Editing a nanobody against a lumazine-binding protein

The target was a lumazine-binding protein from Alphaproteobacteria: MSDDYRAVAQQLKTYFNGLHYSDTVLLRRVLHPKARYVTATGEELVNLSMDEYLPIVAKRASPASRGEERKDEIVSIEFAGPKTAFAIVHCAVGERYFTDFLTFIKDRGRWQIISKVFHYDIVTGDTRKREDETCLT

The starting nanobody, numbered sequentially along its chain like the target: QVQLQESGGGLVQAGGSLRLSCKASGIALRRVATTWYRQAPGKERELVALIIGPDIDATVDSVKGRFTISRDNVQNTVYLEMNNLKPEDTAVYYCNARRQSTLVSYWGQGTQVTVSS

The two are predicted to dock like this:
């Protein structure tokens, strides 16, 4: 593994922990301040700044406090150059199974997510793919 | 033509309550992100609460448990219920409505909230 692969993978670990514990301090380490949070999964497009997204994460009881099983997965990390990467990851929160398309940039020596675009599926009765419907990733 | 009108501000003693209203015309608030911001003199405007679509709402940590945001789709109005008010809540409060696809947003003119000790 290259040093850049390890760095992005470590940021993804921090990202998964931030979601699981609803820990906005951890998420701020990984999410670039200019990042966008986007999904078209529901009836209306959701397109948020980090100032809008992070209060939503902080509002709800964390997946950890509900005792939910983690299903975090790094599907791929691809590099376009020394400062640009794209990761596909999964996580499960409540009844929702998320596929996140995460674009990373290296800014001031740190890899941070600049774009989080995702889709979720509702999974009922299948504990291997269960998602928590009370959480937006 | 989109217009947002805030109302419900005023002078209140610490510990008191106010309900702010943001009534819209020319845009359906159920279809957009609606956000309350506040700005104290000499400070940057800061996000206080948001409501998006039918089931997403949140408040920032500094007002969590004291402020509640809600929407009346028939009146096309978003509310900010403000309880246990503190002098640090003193600010002009602004309503913002933003179309999610274009990110075009609209602002009201603001309503003053003053909390005396």
């Amino acid at each position: 593994m290259s040093d850049d692969y390890r760095a992005v993978a470590q940021q993804l670990k921090t990202y998964f922990n931030g979601l699981h514990y609803s820990d906005t301090v951890l998420l701020r380490r990984v999410l670039h301040p200019k990042a966008r949070y986007v999904t078209a999964t529901g009836e209306e497009l959701v397109n948020l700044s980090m100032d809008e997204y992070l209060p939503i994460v902080a509002k709800r009881a964390s997946p950890a406090s509900r005792g939910e099983e983690r299903k975090d997965e790094i599907v791929s990390i691809e590099f376009a150059g020394p400062k640009t990467a794209f990761a596909i990851v999964h996580c499960a929160v409540g009844e929702r199974y998320f596929t996140d398309f995460l674009t990373f940039i290296k800014d001031r020596g740190r890899w941070q997510i600049i774009s989080k675009v995702f889709h979720y599926d509702i999974v009922t009765g299948d504990t291997r793919k269960r998602e928590d419907e009370t959480c937006l990733t | 033509q989109v217009q947002l009108q805030e109302s419900g501000g005023g002078l209140v003693q610490a510990g008191g309550s106010l309900r702010l209203s943001c009534k819209a015309s020319g845009i359906a608030l159920r279809r957009v992100a609606t956000t309350w911001y506040r700005q104290a003199p000499g400070k940057e405007r800061e996000l206080v609460a948001l409501i998006i679509g039918p089931d997403i709402d949140a408040t920032v940590d500094s007002v969590k448990g004291r402020f509640t945001i809600s929407r009346d789709n028939v009146q096309n109005t978003v509310y900010l219920e403000m309880n246990n008010l503190k002098p640090e809540d003193t600010a002009v409060y602004y309503c913002n409505a933003r179309r999610q696809s274009t990110l075009v947003s609209y602002w009201g003119q603001g309503t003053q909230v003053t909390v005396s000790s």

Every structure and binding outcome here comes from computational prediction, and none was measured.

With the edit R31->K in CDR1, predicted binding was essentially unchanged relative to the running best, at this point the starting design. The arginine had formed a salt bridge with target E44, whereas the lysine made no steady contact. That bridge apparently contributed little, and the edit was not kept.

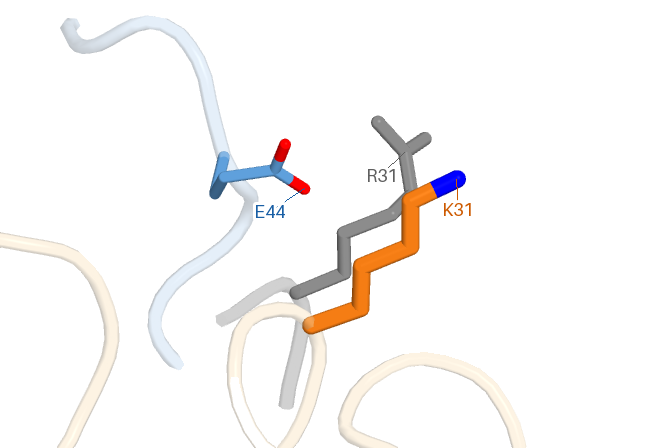
R31->K near target E44, with the old side chain gray, the new one orange and target residues blue. These views use one predicted model apiece and draw its polar contacts as dashes; the description keeps to bonds found in a majority of the models.

As a variant of the running best, I56->M with R98->P and L103->Y was predicted to be a far weaker binder. Binder I56, in CDR2, had rested against target I56 and L136. In CDR3, R98 had made a salt bridge with target E52 and a hydrogen bond to the backbone of target N47, while L103 lay against target R36 and N47. The variant could not be placed reliably. Proline removes the charge and constrains the backbone, making it a plausible but unproven cause.

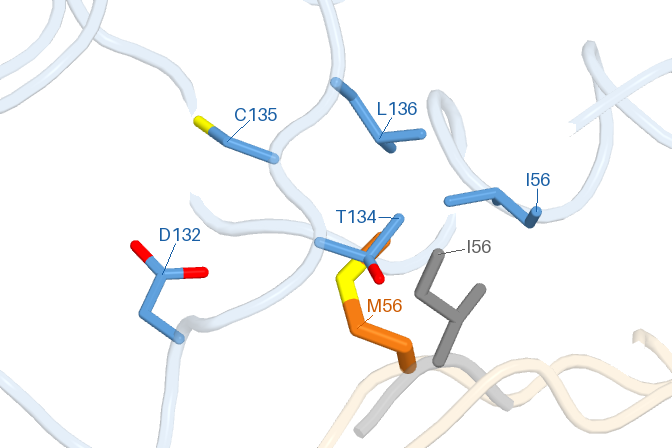
I56->M with target I56, T134 and L136.

For the variant carrying R98->N, Q100->V and L103->N, the computed verdict was a severely impaired binder. Binder Q100 had touched target L45 and hydrogen-bonded to the backbone of target N47. Valine has no polar group for such a bond, and asparagine at 98 cannot form a salt bridge. With no trustworthy pose, these CDR3 edits could not be judged separately.

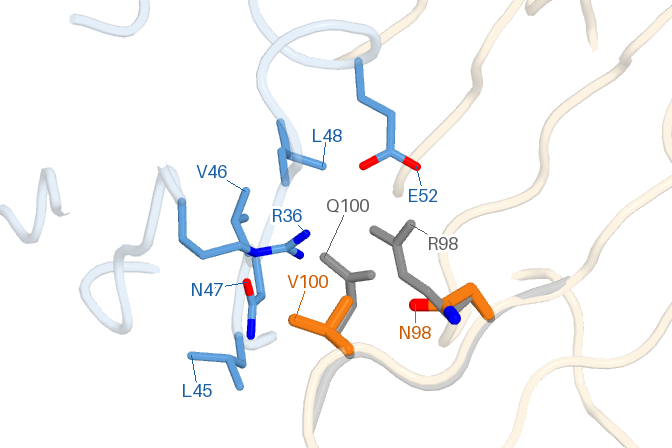
Q100->V and R98->N laid onto the earlier design's pose, with target L45, N47 and E52.

With R31->Q, I52->T and D57->S, predicted binding fell far below that of the running best. In CDR2, I52 had contacted target L48, and D57 had held target K59 through a salt bridge and a backbone hydrogen bond. The edits removed charges and made a hydrophobic position more polar, but the model found no dependable arrangement to show which change mattered.

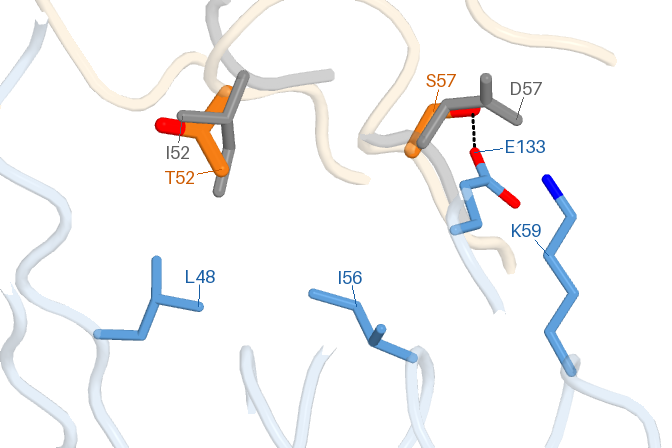
D57->S and I52->T with target L48, I56 and K59.

The combination of L50->G, D55->Y and Q100->D was expected to bind much more weakly than the running best. Binder L50, in CDR2, had leaned on target E52, and D55 had no steady partner. The variant's placement was uncertain. Glycine may have left a gap, and aspartate may have been too short to replace Q100 against the target's strand.

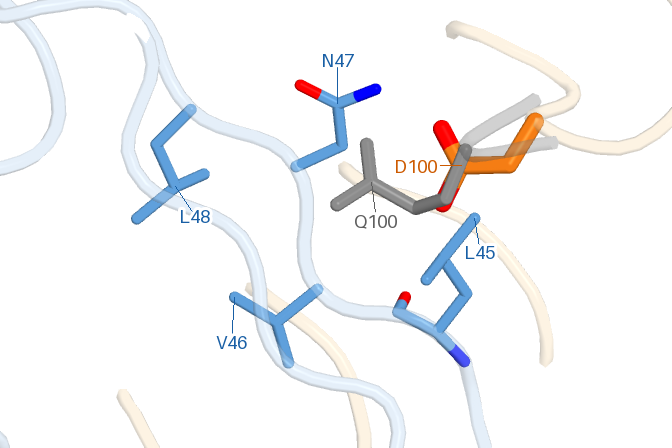
Q100->D laid onto the earlier design's pose, with target L45, V46 and N47.

The modelled verdict on L50->R, I56->T and T59->S was a greatly impaired binder, with no credible pose. Binder T59 had only grazed target P55. The more suspect changes were therefore at 50 and 56, where hydrophobic side chains in contact with the target gave way to charged or polar ones.

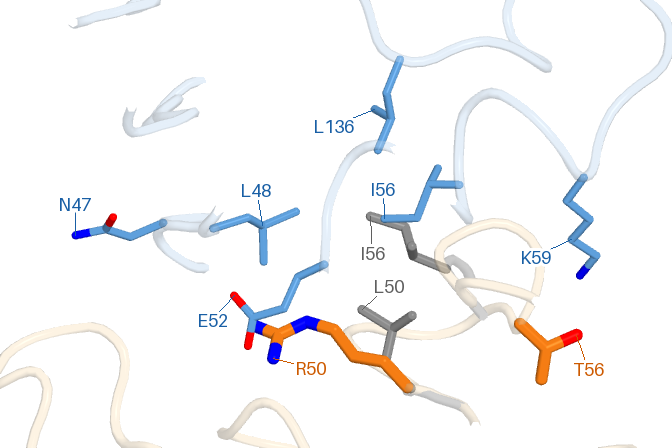
L50->R and I56->T laid onto the earlier design's pose, with target L48, E52, I56 and L136.

With A33->L in CDR1, predicted binding improved relative to the running best. Alanine had made no steady contact, but leucine reached target L48 and E52, while binder I52 lost its own contact with L48. The larger side chain probably filled unused space beside the target's leucine and the nonpolar stem of its glutamate. This variant became the running best.

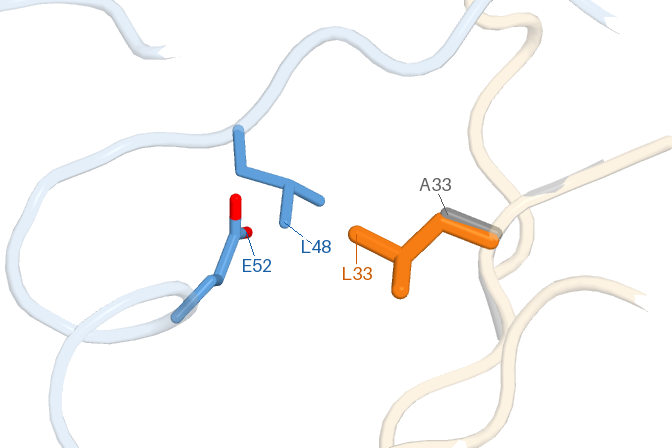
A33->L with target L48 and E52.

As a variant of this running best, I52->V was predicted to be about equally effective. Binder I52 now lay against target V46, and the shorter valine lost that contact. Binder L103 also came away from target N47. Neither contact seemed essential, and the edit was set aside.

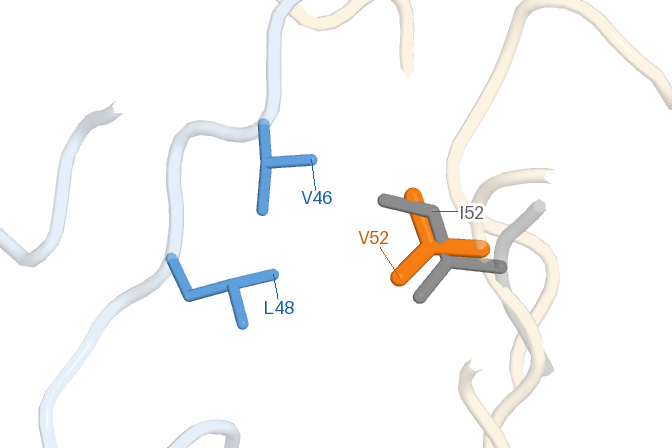
I52->V with target V46 and L48.

For L33->V, P54->K and L103->M, the computed verdict was a roughly equivalent binder. Valine only brushed target L48 and E52, position 54 still had no steady partner, and methionine kept the contact with target N47. Binder L47 and I52 gained contacts with target D51 and L48, respectively. Meanwhile binder L50 left target I56, and Q100 lost its contact with target L45 and a backbone hydrogen bond to N47. Gains and losses may have balanced, and the running best stood.

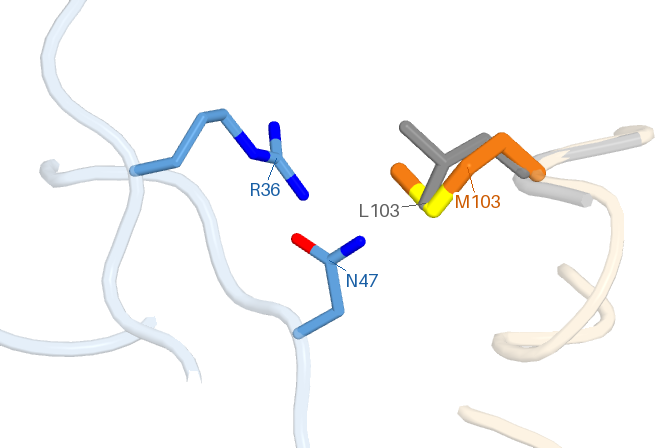
L103->M with target R36 and N47.

With R31->T, T59->D and R98->F, predicted binding was sharply weakened relative to the running best, and the nanobody adopted a different pose. The salt bridges to target E44 and E52 were gone. Phenylalanine lay against target V46 and I56, threonine skimmed target E133, and aspartate had no steady partner. The new hydrophobic contacts apparently could not replace the original arrangement.

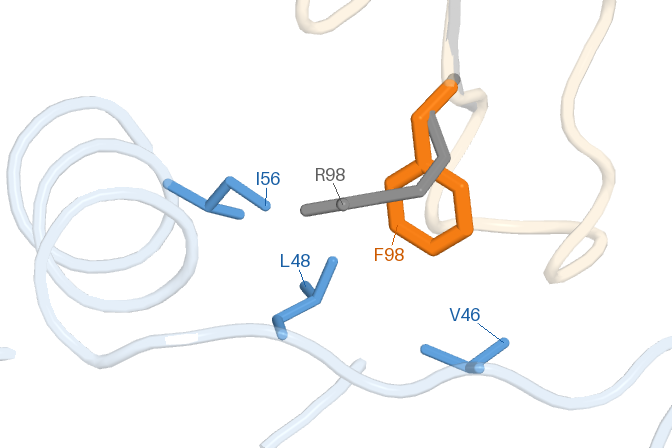
R98->F with target V46, L48 and I56, with the old binder laid onto the new pose.

The variant with L33->M, L50->Y and R98->L was expected to be a far weaker binder than the running best. All the replaced side chains had met target E52, so the edits reshaped its surroundings and removed its positive partner at once. No reliable pose emerged to distinguish poor fit from lost charge.

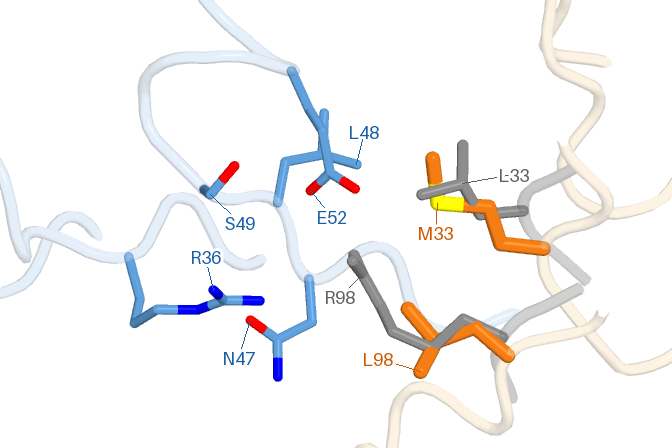
R98->L and L33->M with target N47, L48 and E52.

For R98->Y alone, the modelled verdict was a severely impaired binder, which could not be positioned with any certainty. Arginine had paired with target E52 and hydrogen-bonded to the N47 backbone, despite sitting near the like charge of target R36. Tyrosine is bulky and neutral. This single edit showed the position's sensitivity and suggested a shared cause for the earlier drops involving R98.

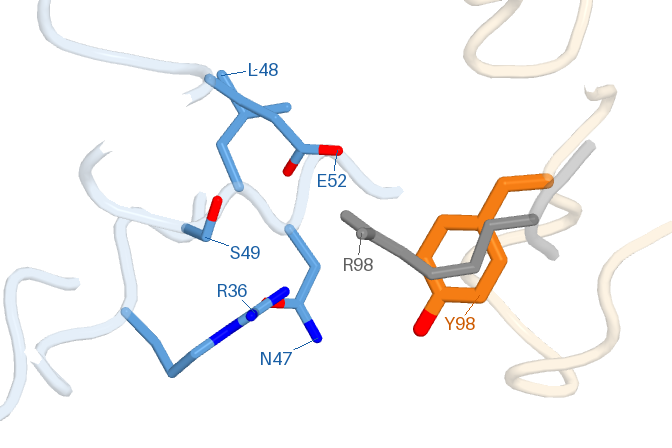
R98->Y with target R36, N47 and E52.

With R31->K, I52->Q and I56->M, predicted binding rose above that of the running best. Lysine touched target E44 without the arginine's salt bridge, and glutamine traded contact with target V46 for a hydrogen bond to the backbone of target L45. Binder I56 had been touching only target I56, whereas the long, flexible methionine also reached V46, L48 and L136. Better coverage of this hydrophobic patch is an attractive explanation, though the edit was not isolated. All three edits were carried forward.

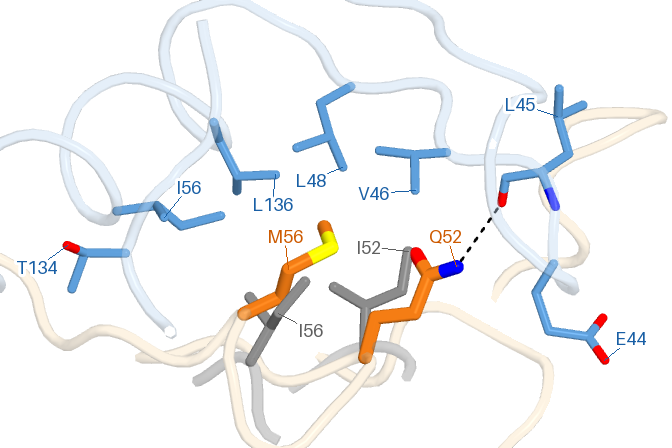
I56->M and I52->Q with target L45, V46, L48, I56 and L136.

As a variant of the new running best, A28->I with Q52->I and R98->K was predicted to be a stronger binder. Position 28 in CDR1 made no steady contact before or after, and the restored I52 exchanged the hydrogen bond for contact with target V46. K98 kept the salt bridge to target E52 and lost both the bond to the N47 backbone and the close approach to R36. Less repulsion may have helped, even as hydrogen bonds from binder D57 to target K59 and binder K64 to target A58 disappeared. The set became the running best.

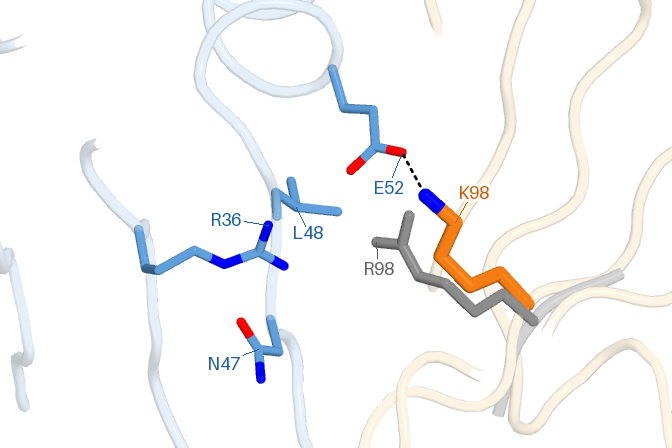
R98->K with target R36, N47 and E52.

The computed verdict on D55->Q, D57->Y and K98->L was a greatly impaired binder. Position 55 shifted from target T134 to D132, and tyrosine rested against target K59 without a salt bridge. Leucine at 98 made no steady contact, while binder I52 gained one with target L48. Losing the pairing with target E52 was the likeliest cause, given the earlier results at 98.

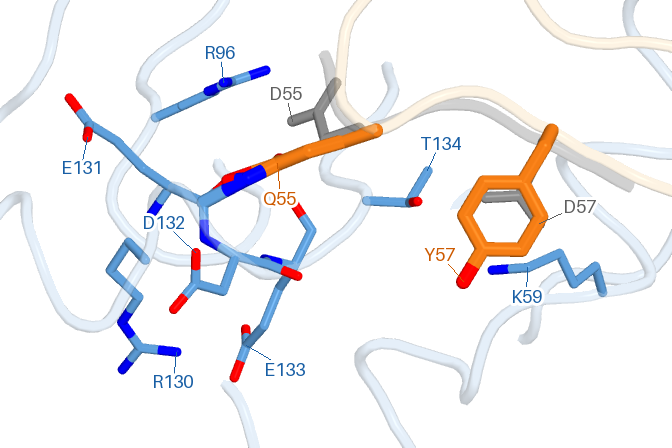
D55->Q and D57->Y with target K59, D132 and T134.

With L33->F, D55->N and K98->R, predicted binding was much weaker than for the running best. Phenylalanine still met target L48 and E52, while asparagine left target T134 and only grazed D132 and E133. Arginine resumed its former contacts, including the approach to target R36. Binder D57 regained its backbone hydrogen bond to target K59, and Q100 lost one to target N47. Since earlier running bests had carried R98, these contacts do not readily explain so large a drop.

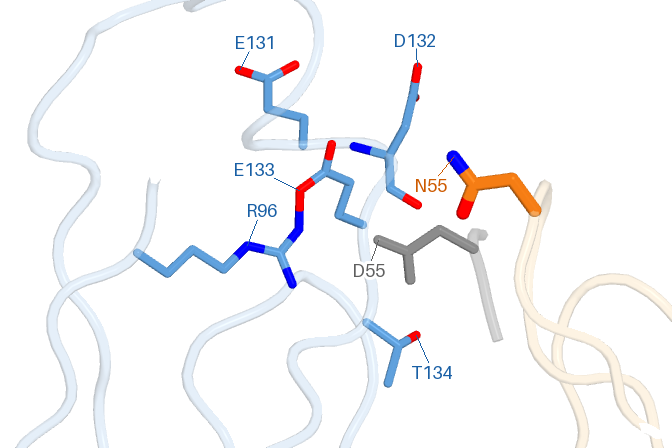
D55->N with target D132, E133 and T134.

On its own, D57->S was expected to bind about as well as the running best. Serine replaced the salt bridge to target K59 with side-chain and backbone hydrogen bonds, which apparently sufficed. The edit was not kept.

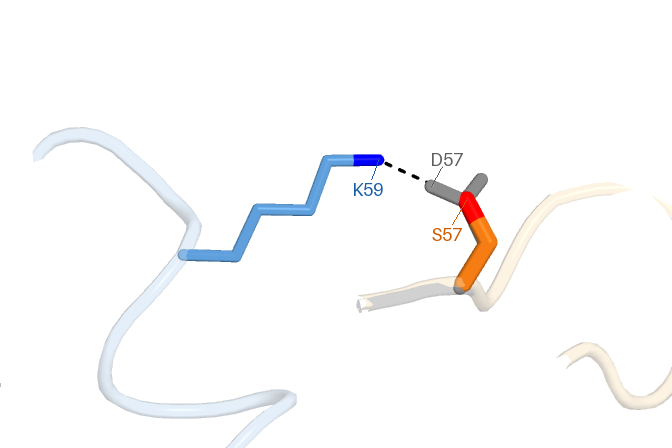
D57->S with target K59.

The best design overall carried A28->I, R31->K, A33->L, I56->M and R98->K. It had a confidently modelled interface and was predicted to bind far better than the start.

Its sequence was: QVQLQESGGGLVQAGGSLRLSCKASGIILRKVLTTWYRQAPGKERELVALIIGPDMDATVDSVKGRFTISRDNVQNTVYLEMNNLKPEDTAVYYCNAKRQSTLVSYWGQGTQVTVSS

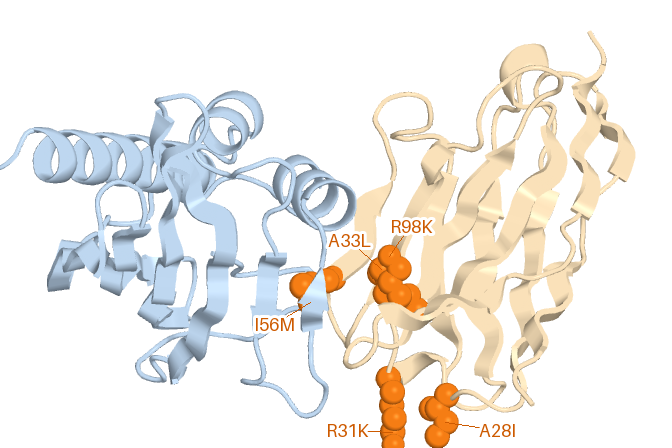
The whole final complex, with the target pale blue, the binder pale orange and side chains that differ from the start as orange spheres.

Against this target, the predictions favor above all a positive side chain at binder position 98, paired with target E52. Lysine and arginine both made that pairing, with lysine avoiding target R36, and every variant with an uncharged residue there fared far worse. They also favor hydrophobic coverage of target V46, L48, I56 and L136. Leucine at binder 33 gave the only isolated gain, methionine at 56 came with another, and L50 and A58 helped cover the target's helix. Binder Q100 supplied hydrogen bonds to target N47, with L103 alongside.

The predictions were more tolerant at binder 31, 52 and 57. Arginine or lysine served near target E44, isoleucine or valine at 52, and aspartate or serine beside target K59. The clearest thing to avoid is removing the charge at 98. Replacing L50, D55 or Q100, making 56 polar, or putting an aromatic ring at 33 also accompanied large predicted losses, but only alongside other edits, so those cautions are less certain.